The binder covers a patch of β-strands and adjoining loops, where arginines lie beside aromatic side chains, on an MmcB family DNA repair protein from Lactobacillaceae. The target sequence may represent just one domain of that protein.

Target: MTKTLDTKNVEHALWRFTHKLGVYGCFEVTLGLGMTRDHKEIVDYITYDKTGVVRCYEIKTSYADFKSSARKSWWGNFNYLVVTPEVYSKIEANRDIIGGIGIYVVGENGLPESVRRGSRHQLTVGERVSIIESMVRSMDREEQKLYRIKPY

The starting design is a helical minibinder of 92 residues: GQFDYPVDYNSPNVKDIKKELEQMKAKGQTSLDNLKEYVKELVEDSKIEGIKPERIKELMSAAIALLKEVLGASEKVLSILKDVVEKEMAKN

Computed backbone of the complex, before any changes:
């Protein structure tokens, strides 16, 4: 599956921004197994840090994609849209702000810049454990692929 | 001063803080310790989020104003909370 250049740039910026001691990140995490009232959904990027804080990120690199997206449940303690400057301009002009959801803008070769803060939401222990378990499953799947390529 | 910034009540960030404080009020989570933790977390979360210091100052000026307007915090309580904010802002 081929990603656009904008998507690759935004993903790399997120990794650079969050790749720190004590922060554990995972791309493409499926959530909602036994939790959601509606649907399973894939979250583009989730981080979990040593203080127990879950941050969920959704990448939108075109305004059409932003407007046509399936409904999101926003499972994290903090939840963010991560967008290009062009997408943000349209969000702002059309007043498409979602309450409590933060916005990062990623320019070419830049780190994400916060243009709207995310609100902190509390998670139950069960919700947090379920999200972490989903991250672990995704990480295990990727570890298995790597191990098959290069066993020790 | 640190808390003299005009408050833009139309700002989404300010509206979100107002909603957060209204929810704290509704849950009875308005002790001095609760409010100290809230402002401390707001500064810390903003730093982690990468919000620039000048924007954090603006945000915290709004938060202090809203603590008075939404929760009726006394001037003594507001003074204590301002000191907490200043201390947190000064940390690296």
């Amino acid at each position: 599956m081929t990603k656009t250049l904008d998507t690759k740039n935004v993903e790399h910026a997120l990794w650079r921004f969050t790749h720190k001691l004590g922060v554990y990140g995972c791309f493409e995490v499926t959530l909602g197994l036994g939790m959601t009232r509606d649907h399973k959904e894939i979250v583009d990027y989730i981080t979990y840090d040593k203080t127990g804080v879950v941050r969920c990120y959704e990448i939108k690199t075109s305004y059409a994609d932003f407007k046509s997206s399936a409904r999101k449940s926003w499972w994290g303690n903090f939840n963010y849209l991560v967008v290009t400057p062009e997408v943000y301009s349209k969000i702002e002009a059309n007043r498409d702000i979602i309450g409590g959801i933060g916005i990062y803008v990623v320019g070419e070769n830049g780190l994400p810049e916060s243009v709207r803060r995310g609100s902190r939401h509390q998670l139950t222990v069960g919700e947090r454990v379920s999200i972490i378990e989903s991250m672990v499953r995704s990480m295990d799947r990727e570890e298995q692929k790597l191990y098959r390529i290069k066993p020790y | 001063g640190q808390f003299d910034y005009p408050v833009d009540y139309n700002s989404p960030n300010v509206k979100d803080i107002k909603k957060e404080l209204e929810q704290m009020k509704a849950k009875g989570q308005t002790s001095l310790d609760n409010l100290k933790e809230y402002v401390k977390e707001l500064v810390e979360d903003s730093k982690i989020e990468g919000i620039k210091p000048e924007r954090i100052k603006e945000l915290m000026s709004a938060a202090i104003a809203l603590l008075k307007e939404v929760l009726g915090a006394s001037e003594k309580v507001l003074s204590i909370l301002k000191d907490v904010v200043e201390k947190e802002m000064a940390k690296n």

All structures and outcomes here are computed, and no affinity has been measured. Each round applies its substitutions to the running best and is compared with it.

Round 1 tests I48L in binder helix 2, where isoleucine rests against target R55. The variant underperforms in silico and is set aside. Leucine only grazes R55, suggesting that its different branching fits this spot less well.

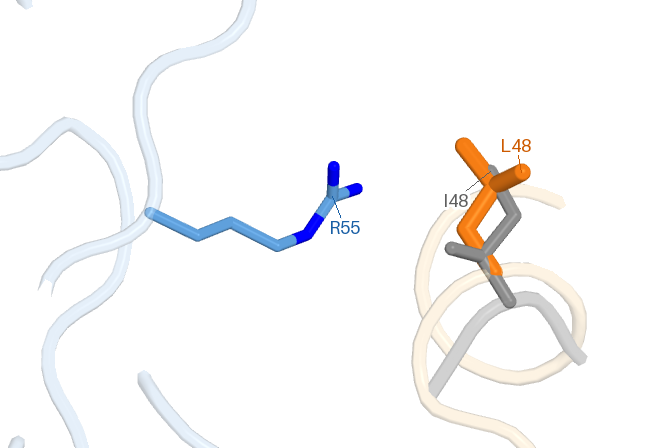
I48L beside target R55, with the old side chain in gray, the new one in orange and the target in blue. Throughout, dashed lines are the polar contacts of just the one model drawn; the text follows the consensus of the predictions, so the two can differ.

Round 2 combines S46T/E58Q, in helices 2 and 3, where neither original residue has a stable target contact. Computed binding goes up, and the pair enters the running best. T46 packs against target R117, Q58 makes no lasting contact, and binder R55 gains a hydrogen bond to the backbone of target S114. Threonine's extra methyl group may help, but neither substitution is tested alone.

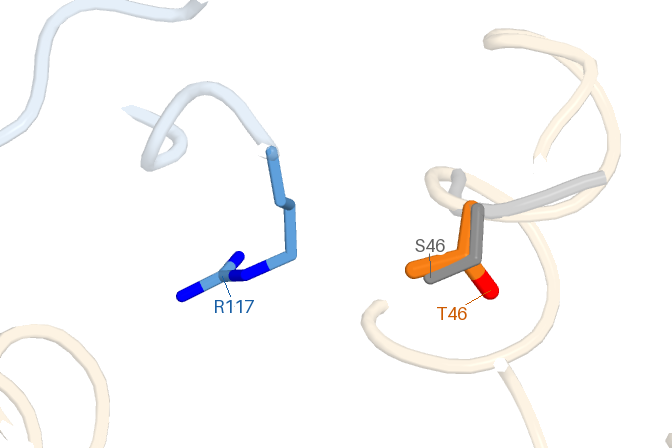
S46T beside target R117.

In round 3, N13Q/T46K replaces a helix 1 asparagine that touches target R116 and R117 and hydrogen-bonds to the R117 backbone, along with the threonine lying against R117. The calculation strongly disfavors the pair, which is dropped. No reliable binding mode emerges. Lysine could repel the arginine, or glutamine could overreach the backbone, and the two effects cannot be separated.

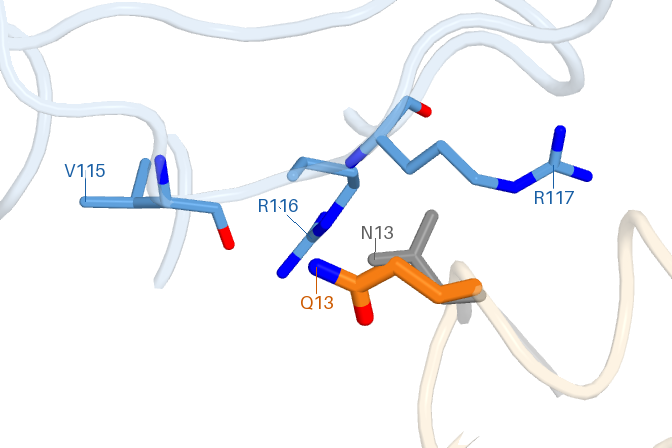
N13Q overlaid on the earlier design's pose, with target V115, R116 and R117.

Round 4 tries N13Y/R55M, altering the same asparagine and the binder's helix 3 arginine, which bonds to the target S114 backbone. Computed binding falls sharply, leaving the running best unchanged. The binder's placement becomes uncertain. A bulky ring at position 13 or the loss of the arginine's hydrogen bond could be responsible.

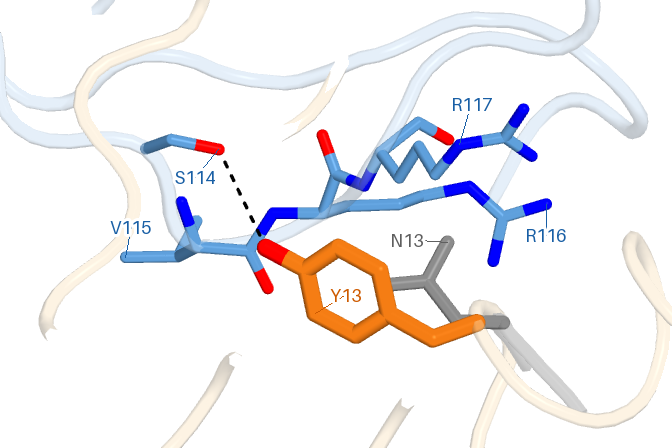
N13Y near target S114, V115, R116 and R117.

Round 5 introduces I51V/L59I. Binder I51, in a loop, packs against target S114 and R117, while L59 in helix 3 just brushes R117. The pair underperforms badly in silico and is discarded. V51 scarcely reaches S114, and I59 has no stable contact. Binder N13 also loses its packing on target R116, and binder E41 its salt bridge to target R120. Poorer nonpolar support around R117 may loosen the wider interface, though neither substitution is isolated.

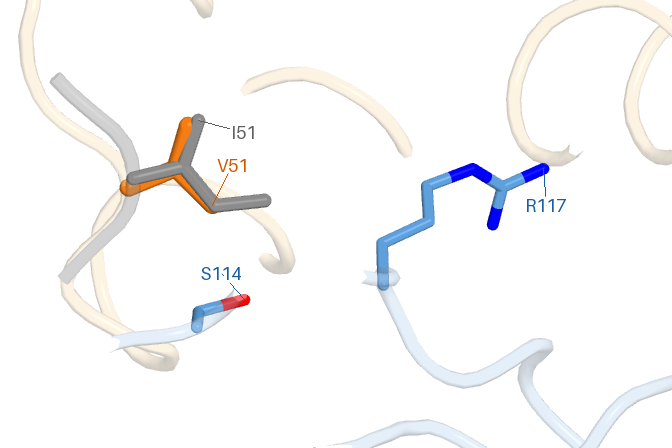
I51V with target S114 and R117.

Round 6 makes E49W in helix 2. The glutamate hydrogen-bonds to target Y80, S114 and the G118 backbone, packs against Y80 and R117, and uses its own backbone to bond to Y104. The substitution is expected to hurt greatly and is not kept. The complex cannot be modelled with confidence, probably because tryptophan crowds this polar site and cannot accept hydrogen bonds as a carboxylate does.

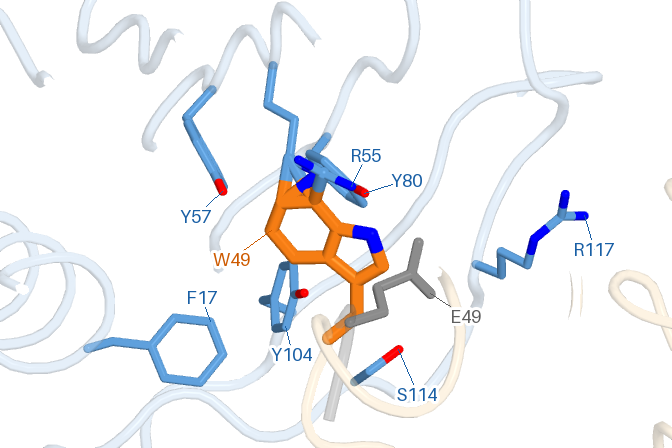
E49W among target residues including Y80, Y104, S114 and R117.

Round 7 reverses a charge with E20K in helix 1, where glutamate forms a salt bridge with target R117 and a hydrogen bond with S119. Computed binding drops steeply, so E20 stays. No dependable pose is found, consistent with trading attraction to the arginine for repulsion.

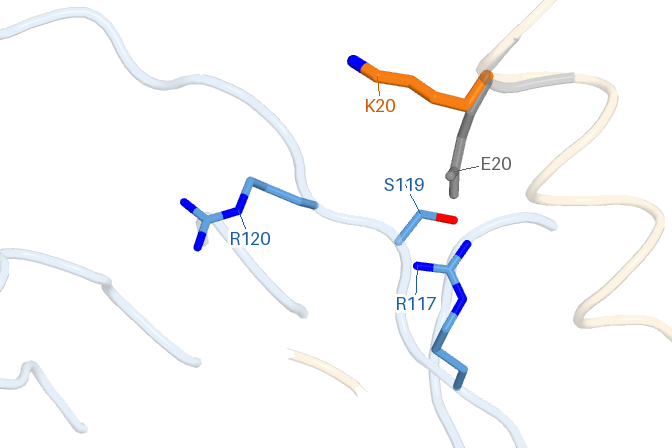
E20K overlaid on the earlier design's pose, with target R117, S119 and R120.

In round 8, E20W/I48Y replaces that same partner of R117 and S119, together with an isoleucine now only lightly touching target F17 and R55. The pair is heavily disfavored by the calculation and is dropped. Its docking is unresolved. Losing the salt bridge could suffice, but the tyrosine may also contribute.

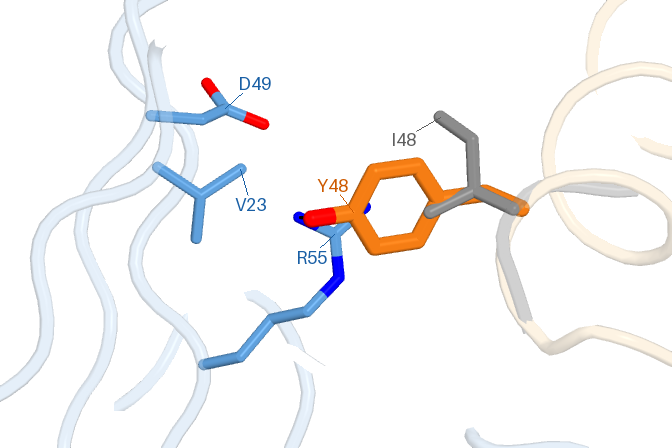
I48Y near target V23, D49 and R55.

Round 9 examines E41V in helix 2, whose glutamate lies against target R120 and forms a salt bridge with it. The variant falls far short of the running best in silico and is rejected. No convincing pose remains. Valine is short, uncharged and less suited to helices, so it probably cannot hold R120.

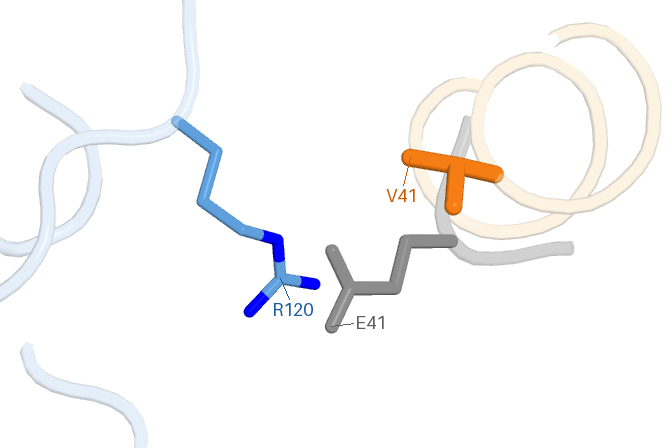
E41V beside target R120.

Round 10 applies E49A to the glutamate that bonds to target Y80, S114, Y104 and G118. Computed binding goes down, and E49 is retained. Alanine keeps the backbone bond to Y104 and the packing on R117, but loses the side-chain hydrogen bonds. Elsewhere, binder E44 and D45 gain contacts with target R120, and the I48 backbone bonds to target R55, while binder N13 loses packing on R117 and E20 its bond to S119. The penalty is milder than with tryptophan, suggesting that both forfeit the carboxylate's bonds but alanine still fits.

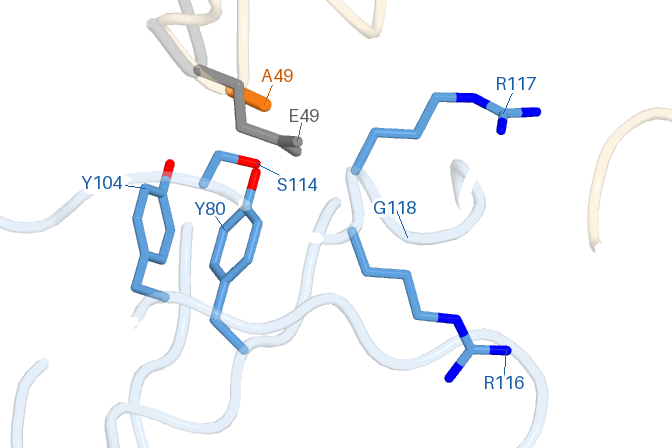
E49A with target Y80, Y104, S114, R116, R117 and G118.

Round 11 tests D16Y in helix 1, where aspartate hydrogen-bonds to the backbone of target G100. The calculation disfavors it by a wide margin, and D16 stays. The binder has no well-defined position. A large neutral ring may be a poor match for this loop and the arginines nearby.

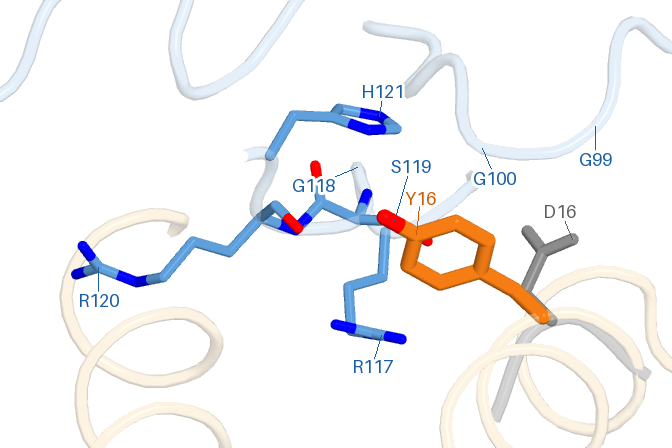
D16Y overlaid on the earlier design's pose, near target G99, G100 and R117 through H121.

Round 12 makes N13D, at the asparagine that touches target R116 and R117 and bonds to the R117 backbone. The variant outperforms the running best in silico and replaces it. Aspartate keeps the backbone bond and the packing on R116, though not the packing on R117. A negative charge of nearly unchanged size probably suits these arginines, whereas both larger replacements were neutral and came with other substitutions.

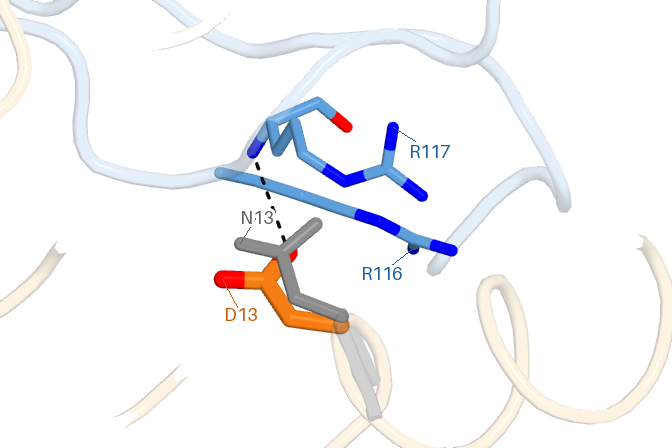
N13D with target R116 and R117.

Round 13 pairs D16E/I48F. Binder D16 now forms a salt bridge with target R116 as well as its G100 bond, and I48 grazes target F17 and R55. The pair is expected to hurt and is not carried forward. E16 keeps the G100 bond, packs on G99 and G100 and bonds to S119, but gives up the salt bridge. F48 packs on target R55, and binder D13 on R117. The lost charge pairing may outweigh these gains, although the phenylalanine could share the blame.

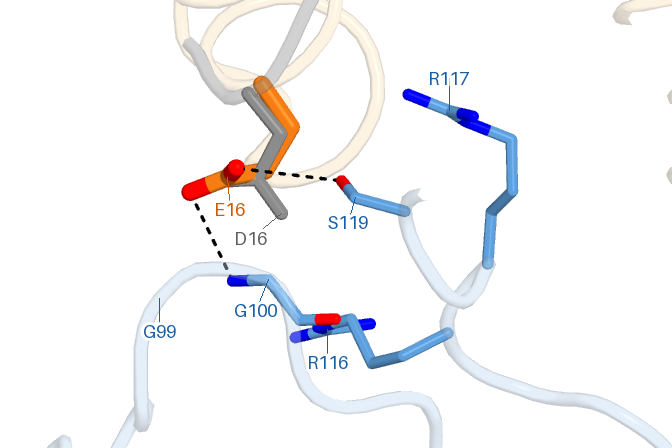
D16E with target G99, G100, R116, R117 and S119.

Round 14 shortens the acid that engages target R117 and S119, through E20D. Computed binding declines markedly, so glutamate is kept. Aspartate hardly reaches R117 and forms neither the salt bridge nor the S119 bond. Charge alone appears insufficient without the length to deliver it.

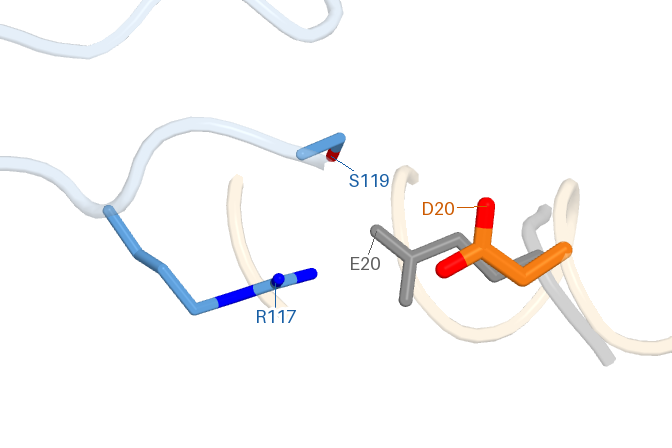
E20D with target R117 and S119.

Round 15 tries V85A in helix 4, at a valine with no persistent target contact. The calculation favors it, making this the running best. Alanine is likewise out of contact, while binder D13 gains a salt bridge with target R116 and E49 loses packing on Y104. The contacts do not clearly explain the gain, which may reflect alanine's preference for helices or a small shift within the binder.

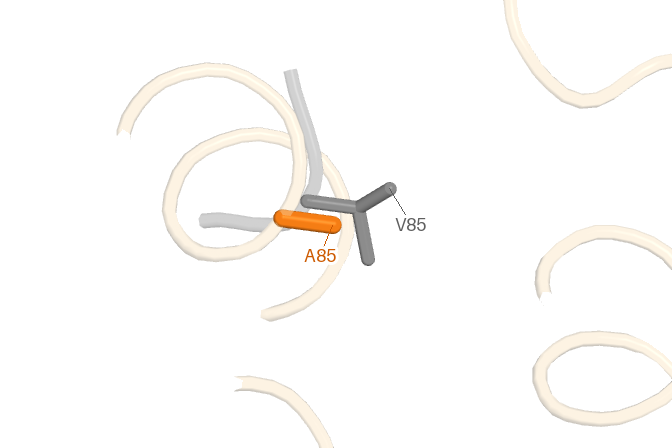
V85A, with no target residue close enough to be drawn.

Round 16 introduces E20I, where glutamate pairs with target R117 and both packs against and bonds to S119. The variant greatly underperforms in silico and is discarded. It yields no trustworthy pose. Like the other replacements here, isoleucine cannot put a negative charge at glutamate's reach, which is the likely common cause.

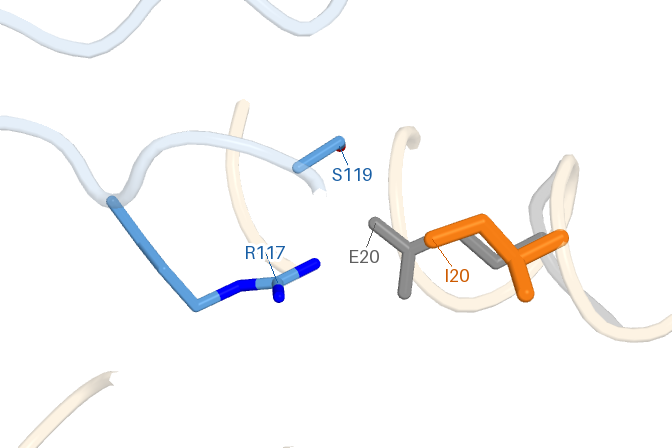
E20I overlaid on the earlier design's pose, with target R117 and S119.

The best design overall carries N13D/S46T/E58Q/V85A. It far outperforms the starting design in silico, and its interface is predicted with confidence.

Final sequence: GQFDYPVDYNSPDVKDIKKELEQMKAKGQTSLDNLKEYVKELVEDTKIEGIKPERIKQLMSAAIALLKEVLGASEKVLSILKDVAEKEMAKN

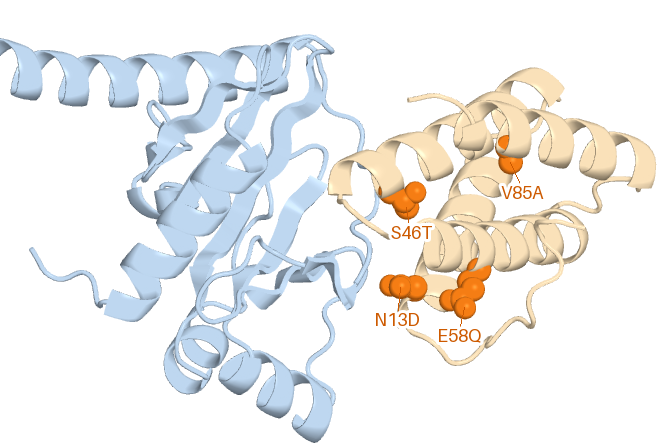
The final complex, with the target in pale blue, the binder in pale orange and side chains that differ from the start as orange spheres.

Against this target, the predictions favor acidic side chains of the right length facing its arginine-rich stretch. Binder D13 and D16 pair with target R116, E20 with R117, and E41 and D45 with R120. Aspartate is preferred at position 13 and glutamate at 20. Glutamate also suits position 49, where it hydrogen-bonds to target Y80 and G118 while its backbone engages Y104. Binder L42, T46, I51 and L59 supply nonpolar packing around R117, and no variant at position 48 improves on isoleucine. Away from the interface, alanine is favored over valine at position 85.

The predictions argue against removing or reversing these negative charges, shortening E20, placing large aromatic rings at positions 16 or 49, and altering I51 and L59 together as tested. Keeping the existing salt bridges and hydrogen bonds in place appears to matter more than adding contacts.